# Editing a minibinder against a VOC domain-containing protein

Our target was a VOC domain-containing protein, or possibly one domain of it: MSRVQLALNVADLEGSVAFYAKLFGTEPAKRRPGYANFAITEPPLKLVLIEGEPGQDTRLDHLGVEVTTTDQVTAATERLREAGLATFEENDTSCCYALQDKVWVHGPGREPWEVYVVKAEADALGKGPAPAEGCCAEDQPTRKW

Our starting binder was: GGDSDDDLIKAFRRLLREGQENADKMSQEEFDKRLEEAGKKFPNNPNFKVVRMILIHLFAHFQAEARRRKEEAAQ

A model of the two together, with the target as the first chain:
């Protein structure tokens, strides 16, 4: 079963967590400095909140599809390349406090999409520091090709 | 409820259900019109802008999944 990921960049992480907990009727599944996510079952949705600059408006940080197997990531990569899209792979990477395999592609408006699988839930806060204390913040490896 | 955010949450849940149920029967333009009509009740609620963005992306995803499943079933 796959689910859509929506990642938002928000000025007030605590306030946003409170609002989205009410909106979806669930508590965050993961909460770290500068980062939170919700694993919503119905509809299948991974909502990610990344803390940005104070006073900014909420904006889209990136999009994604969470899948359940590495084979699904590989199949997505092959399909995207066959369609002529530039892809960027990251395998066995620590991102968002989890070990992942993923492929990135960009939409026509430069919006980054990842198709990814979580292979292990990380007990650690990540292997290397992300600039904003969250690995999915402003320095996601989004490459213009 | 007694405030606009509680009403927004109810509207979000209704619009989400409508989008899921009608992904193979409704165009993006028709869904956008439903969002515009719903937004008339939240003209000054800053959270509506974000909720609308979420619903637009989810609906597009539901439509893409519905089309792919229909094409696979027709093989």
């Amino acid at each position: 079963m796959s689910r859509v990921q929506l990642a938002l960049n928000v000025a007030d992480l605590e306030g946003s967590v409170a609002f989205y907990a009410k909106l979806f009727g669930t508590e965050p599944a993961k909460r770290r400095p500068g980062y939170a996510n919700f694993a919503i079952t119905e509809p299948p949705l991974k909502l990610v909140l990344i803390e940005g600059e104070p006073g900014q408006d909420t904006r889209l940080d990136h999009l994604g599809v969470e899948v359940t197997t590495t084979d699904q990531v590989t199949a997505a990569t092959e399909r995207l390349r066959e369609a002529g899209l530039a892809t960027f792979e990251e395998n066995d990477t620590s991102c968002c406090y989890a070990l992942q395999d993923k492929v990135w592609v960009h939409g026509p408006g430069r919006e980054p999409w990842e198709v990814y699988v979580v292979k292990a839930e990380a007990d650690a806060l990540g292997k290397g520091p992300a600039p904003a204390e969250g690995c999915c913040a402003e320095d996601q490896p989004t490459r213009k090709w | 409820g007694g405030d606009s955010d509680d009403d927004l949450i109810k509207a979000f849940r209704r619009l989400l259900r409508e989008g899921q149920e009608n992904a193979d029967k409704m165009s993006q333009e028709e869904f956008d019109k439903r969002l515009e009509e719903a937004g008339k009740k939240f003209p000054n609620n800053p959270n509506f802008k974000v909720v609308r963005m979420i619903l637009i992306h989810l609906f597009a995803h539901f439509q893409a999944e519905a089309r792919r499943r229909k094409e696979e079933a027709a093989q």

The structures here were computed rather than measured, so read every effect on binding as a prediction.

## 1. E71A

We began with E71A, near the end of the binder's third helix, and predicted affinity held steady. Neither version settled convincingly on the target, so we had no contacts to interpret. The starting design remained the reference, meaning the best design so far and the basis for the next candidate.

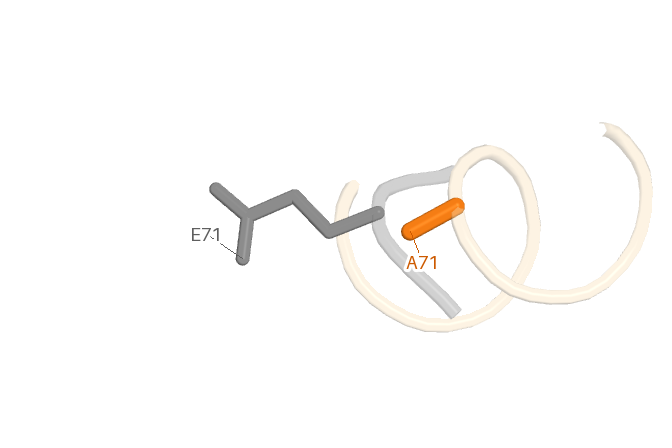
E71A, with the old binder laid onto the new pose, the old side chain gray and the new one orange; target residues, blue in close-ups, are too distant to appear here. The close-ups each come from a single predicted structure, whose polar contacts are dashed; some don't hold up in repeat predictions, and the text doesn't count them.

## 2. N47Q

With N47Q, also in helix 3, computed binding went down. Glutamine kept the amide and extended it by one carbon, but the binder's placement was still uncertain, and contacts could not explain the loss. We kept N47.

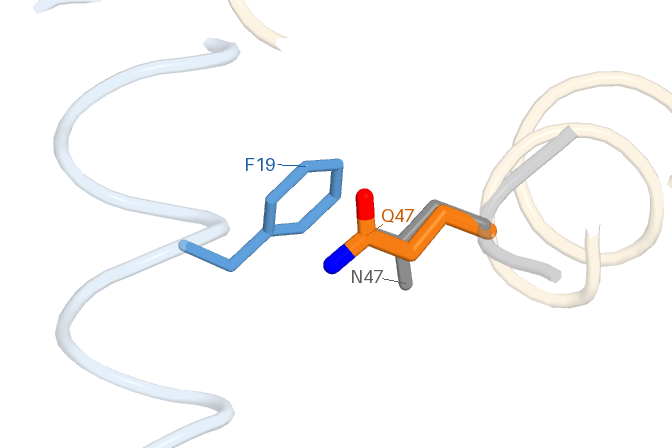
The binder's N47Q edit beside target F19.

## 3. H61W

Next came H61W in helix 3, and predicted affinity rose. With histidine, the binder had no reliable placement; with tryptophan, it rested this side chain against R3, V4 and V65 on the target's strands. The larger, more hydrophobic ring plausibly gave the helix an anchor on those valines. This candidate became the reference.

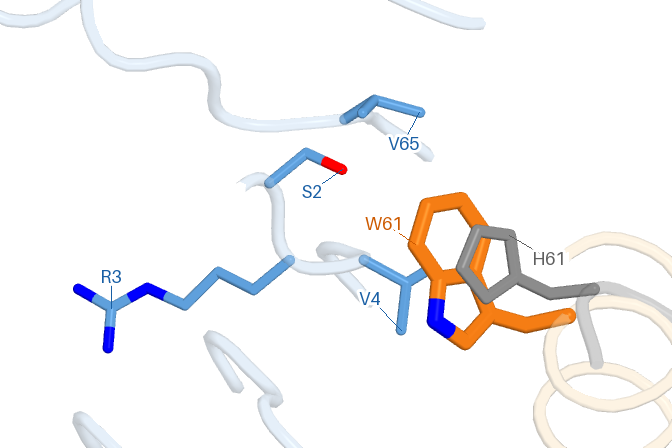
H61W with target residues S2, R3, V4 and V65.

## 4. W61F

Exchanging that ring through W61F was predicted to be harmless. Phenylalanine kept target V4 but gave up R3 and V65, and elsewhere binder D5 lost touch with target F19. Since those losses made no clear difference, a hydrophobic ring against V4 may have been what mattered most. The reference kept W61.

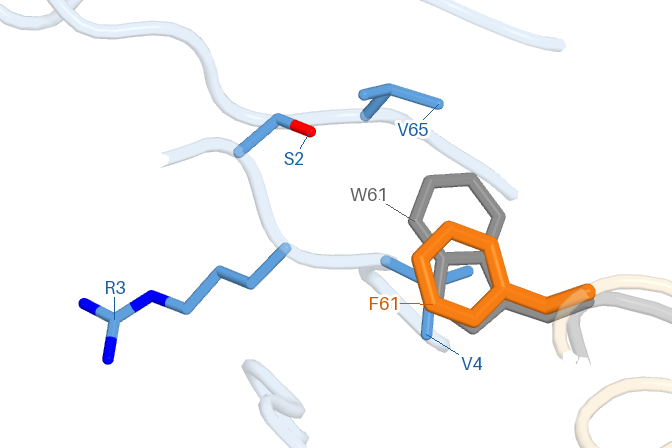
W61F with target residues S2, R3, V4 and V65.

## 5. H57V

One turn back along helix 3, H57V increased predicted affinity greatly. Histidine had lain against target L6 and L63, whereas valine sat against target V4.

Notice that the gain did not come from touching more of the target. These strand residues offered a greasy surface, and the likely benefit was replacing a polar ring, costly to bury without hydrogen-bond partners, with a compact hydrocarbon. We carried H61W+H57V forward as the reference.

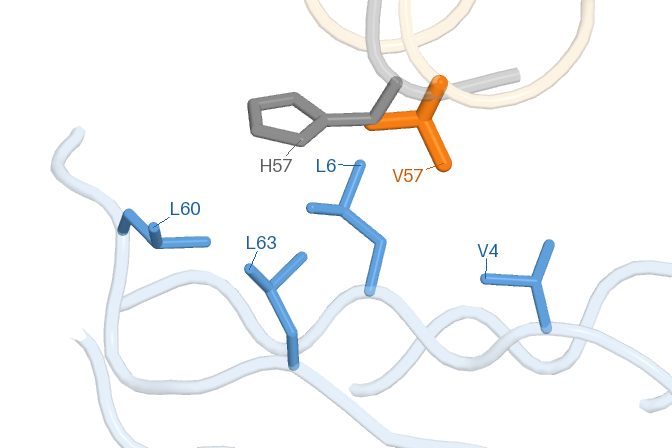
H57V among target residues V4, L6, L60 and L63.

## 6. F12R

Over in helix 1, F12R made computed binding go down sharply. Phenylalanine had nestled against L23 and F24 on a target helix, and with arginine the binder could no longer be placed with confidence. A charged side chain was presumably a poor substitute for an aromatic ring on so nonpolar a patch. F12 stayed.

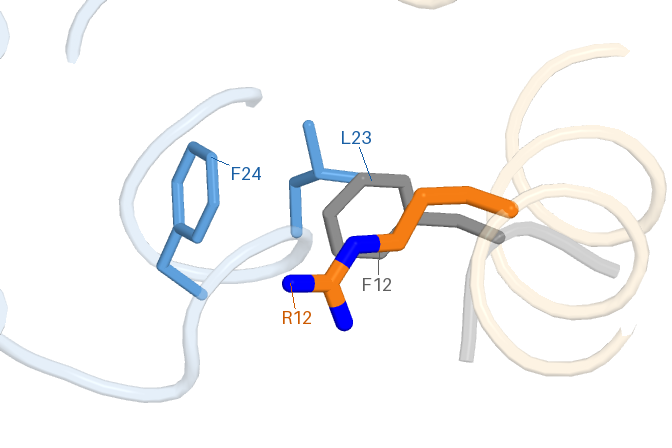
F12R beside target L23 and F24.

## 7. I54V

The edit I54V, in helix 3, was predicted to weaken binding severely. Isoleucine had spanned from L6 on a target strand to Y20 on a target helix, while valine reached only L6.

The chemistry remained hydrophobic, and only a single carbon was gone. That suggested a closely fitted space between strand and helix, which needed the full length of isoleucine to fill it. The reference retained I54.

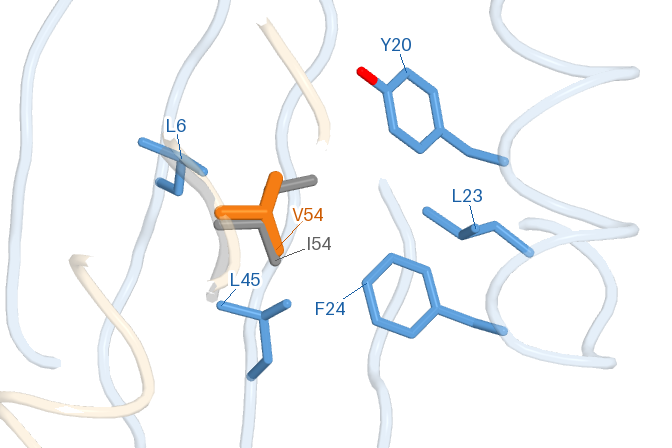
I54V among target residues L6, Y20, L23, F24 and L45.

## 8. L8H

Predicted affinity fell steeply with L8H, in the binder's first helix. The leucine had leaned on target F19; once it became histidine, the complex had no dependable arrangement. A leucine against a phenyl ring is a classic hydrophobic pairing, and the more polar histidine probably could not stand in for it. We left binder L8 in place.

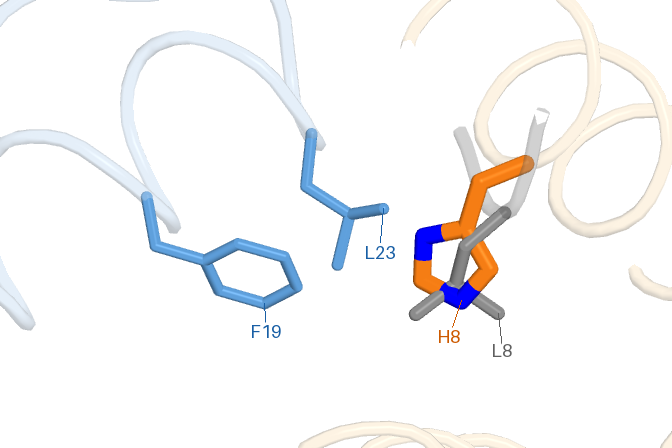
The binder's L8H edit beside target F19 and L23.

## 9. N47M

We returned to position 47 with N47M, and predicted affinity decreased. Methionine touched target F19 just as asparagine had, but binder V51, a turn away, lost its contacts with target F19 and L23.

So a greasier residue beside an aromatic ring was no guarantee of improvement. Both methionine and the earlier glutamine were longer than asparagine, and the extra length may have disturbed how this part of helix 3 was seated. N47 remained.

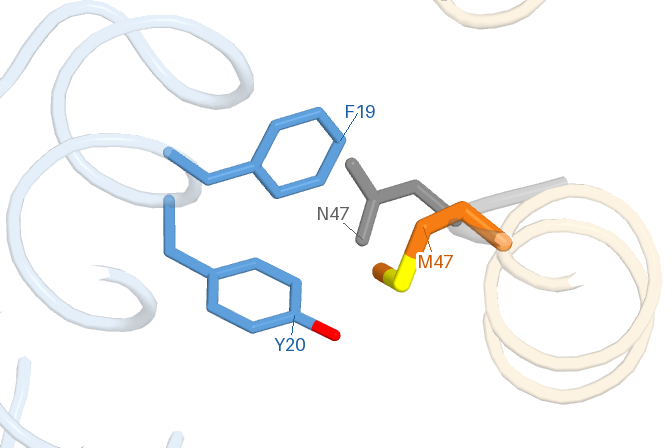
N47M near target F19 and Y20.

## 10. V57I

Adding a carbon in helix 3 through V57I left computed binding about where it was. Isoleucine preserved valine's contact with target V4 and also reached target L6. This fitted our earlier reading: the position seemed to prefer a branched hydrocarbon to histidine, with little to gain from extra reach. The reference kept V57.

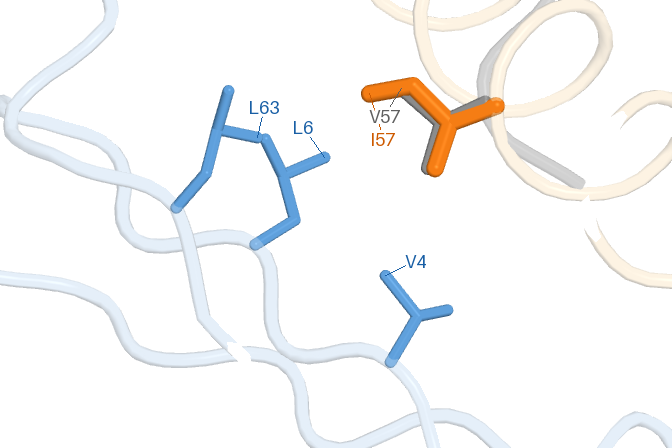
V57I with target residues V4, L6 and L63.

## 11. W61Y

Another aromatic exchange, W61Y, was predicted to be harmful. In the current reference, tryptophan covered target S2, R3, V4 and V65. Tyrosine held on to only V4 from that group and picked up P44 in a target loop.

Recall that phenylalanine had also lost coverage, yet without a clear penalty. Tyrosine's polar hydroxyl may therefore have been the difficulty, in keeping with histidine's poorer showing, although phenylalanine was tried before H57V and the comparison was imperfect. We kept W61.

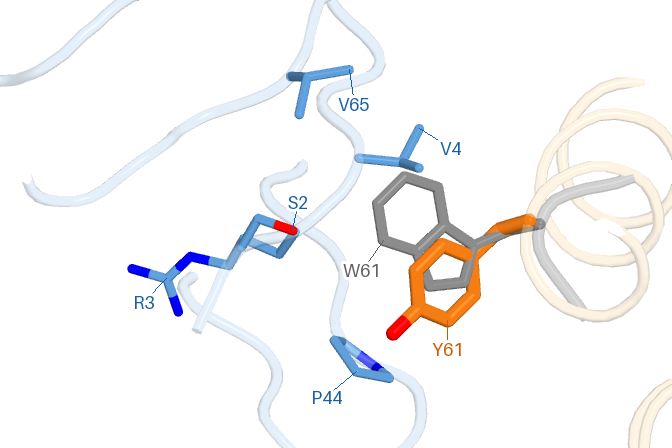
W61Y with target residues S2, R3, V4, P44 and V65.

## 12. I9Y

Back in helix 1, I9Y sent computed binding down. Isoleucine had rested against target K22 and L23, and tyrosine kept both while adding target F19. The contacts alone did not account for the decline; perhaps the bulky ring fitted less comfortably between the binder and target helices. The reference was unchanged.

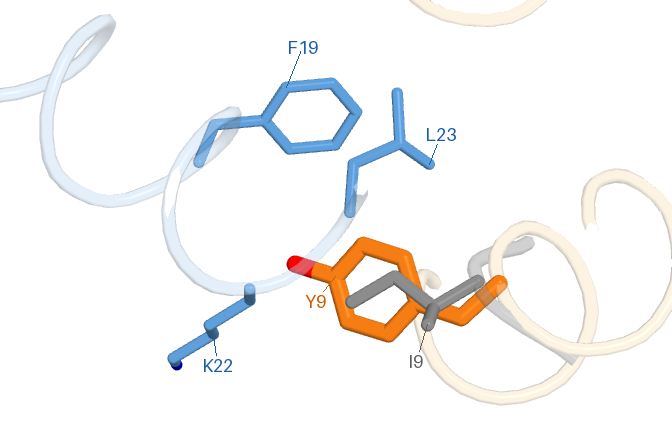
I9Y beside target F19, K22 and L23.

## 13. I9Q

At the same position, I9Q produced a large fall in predicted affinity. Glutamine still lay against target K22 and even made a hydrogen bond to its backbone, but it lost isoleucine's contact with target L23.

An amide has to give up bonds to water to make such a bond, so the net reward is often small. Here it apparently fell well short of replacing the hydrophobic packing. I9 stayed.

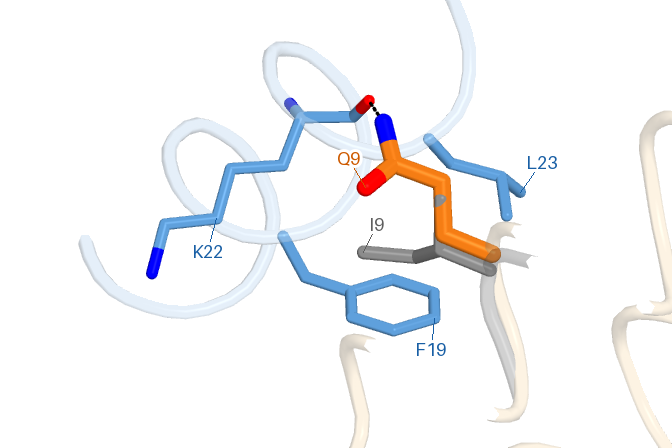
I9Q beside target F19, K22 and L23.

## 14. E65Q

Removing a negative charge from helix 3 with E65Q was predicted to be harmless. Neither glutamate nor glutamine made a lasting contact with the target, which probably explained why the charge mattered so little. With nothing clearly gained, the reference kept E65.

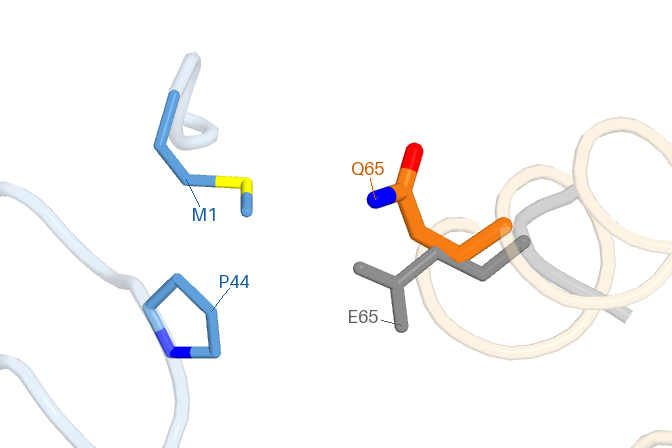
E65Q with target residues M1 and P44.

## 15. I9A

When I9A shortened the side chain in helix 1, predicted affinity decreased sharply. Alanine still touched target L23 but no longer reached target K22.

We could now compare the substitutions at this position. Alanine was small, glutamine polar and tyrosine bulky, and all did worse than isoleucine, with tyrosine costing least. The simplest inference was that the site preferred a medium-sized hydrophobic residue covering both K22 and L23. We retained I9.

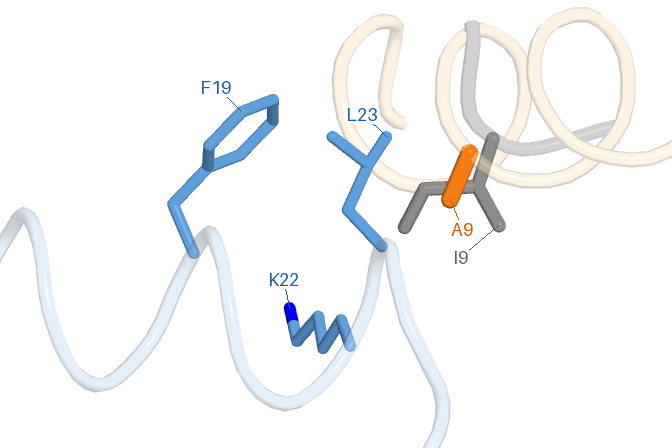
I9A beside target F19, K22 and L23.

## 16. V50G

The edit V50G removed a side chain from helix 3, and computed binding went up. Valine had pressed against T58 in a target loop, whereas glycine only grazed target L8, Y20 and T58.

Other binder residues changed their contacts too. D6 gained a salt bridge with target K22, K49 gained one with target D57, and M53 came to rest on target L8, although binder V51 lost target L23. Glycine usually costs a helix some stability, but here removing the valine may have let the binder settle more favorably. We could not tell which of the new contacts mattered most. This candidate became the reference.

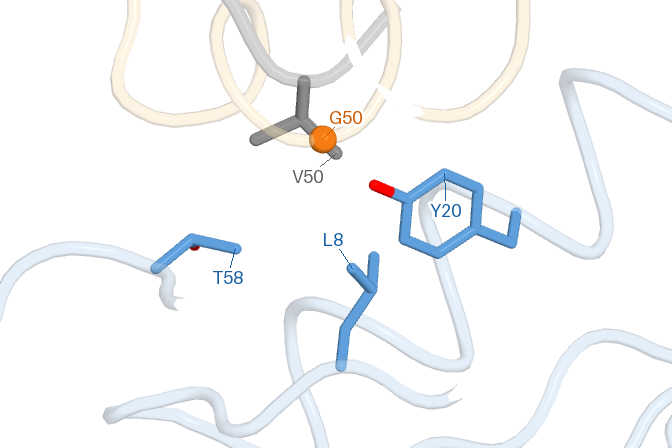
V50G near target residues L8, Y20 and T58.

## What this target wants from a binder

The best design overall carried V50G+H57V+W61's parent edit, H61W. Its predicted affinity had risen far above that of the start, and its interface was modeled with confidence.

Its sequence was: GGDSDDDLIKAFRRLLREGQENADKMSQEEFDKRLEEAGKKFPNNPNFKGVRMILIVLFAWFQAEARRRKEEAAQ

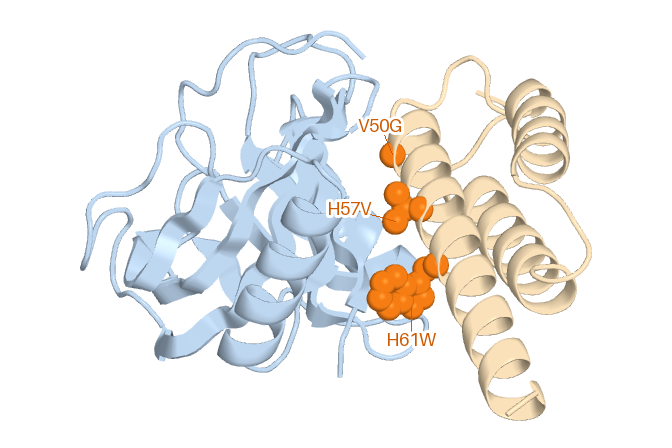
The whole final complex, with the target pale blue, the binder pale orange and the side chains that differ from the start as orange spheres.

The predictions favored a largely hydrophobic face built from two binder helices. On helix 1, they favored leucine at 8, a medium-sized hydrophobe such as isoleucine at 9, and phenylalanine at 12, together covering the target's helical patch of F19, K22, L23 and F24.

On helix 3, they favored isoleucine at 54, which ended up against target L6, Y20, F24 and L47. Over target V4, they preferred valine or isoleucine at 57 and a hydrophobic aromatic ring at 61, where tryptophan was retained and phenylalanine did about as well when tried. Glycine was preferred to valine at 50, and asparagine to the longer residues tried at 47. Salt bridges from binder D6 and K49 to target K22 and D57 accompanied this face, as did packing by binder L16, L58 and F62 around target P43, but none of those positions was edited.

What the predictions argued against was putting charged or polar side chains at binder positions 8, 9, 12 and 57, trimming the isoleucines at 9 and 54, or placing tyrosine at 9 or 61. The edits at 65 and 71, off the interface, made little difference. Overall, they favored side chains whose size and polarity suited the local surface, and an extra contact or hydrogen bond was not enough by itself to raise predicted affinity.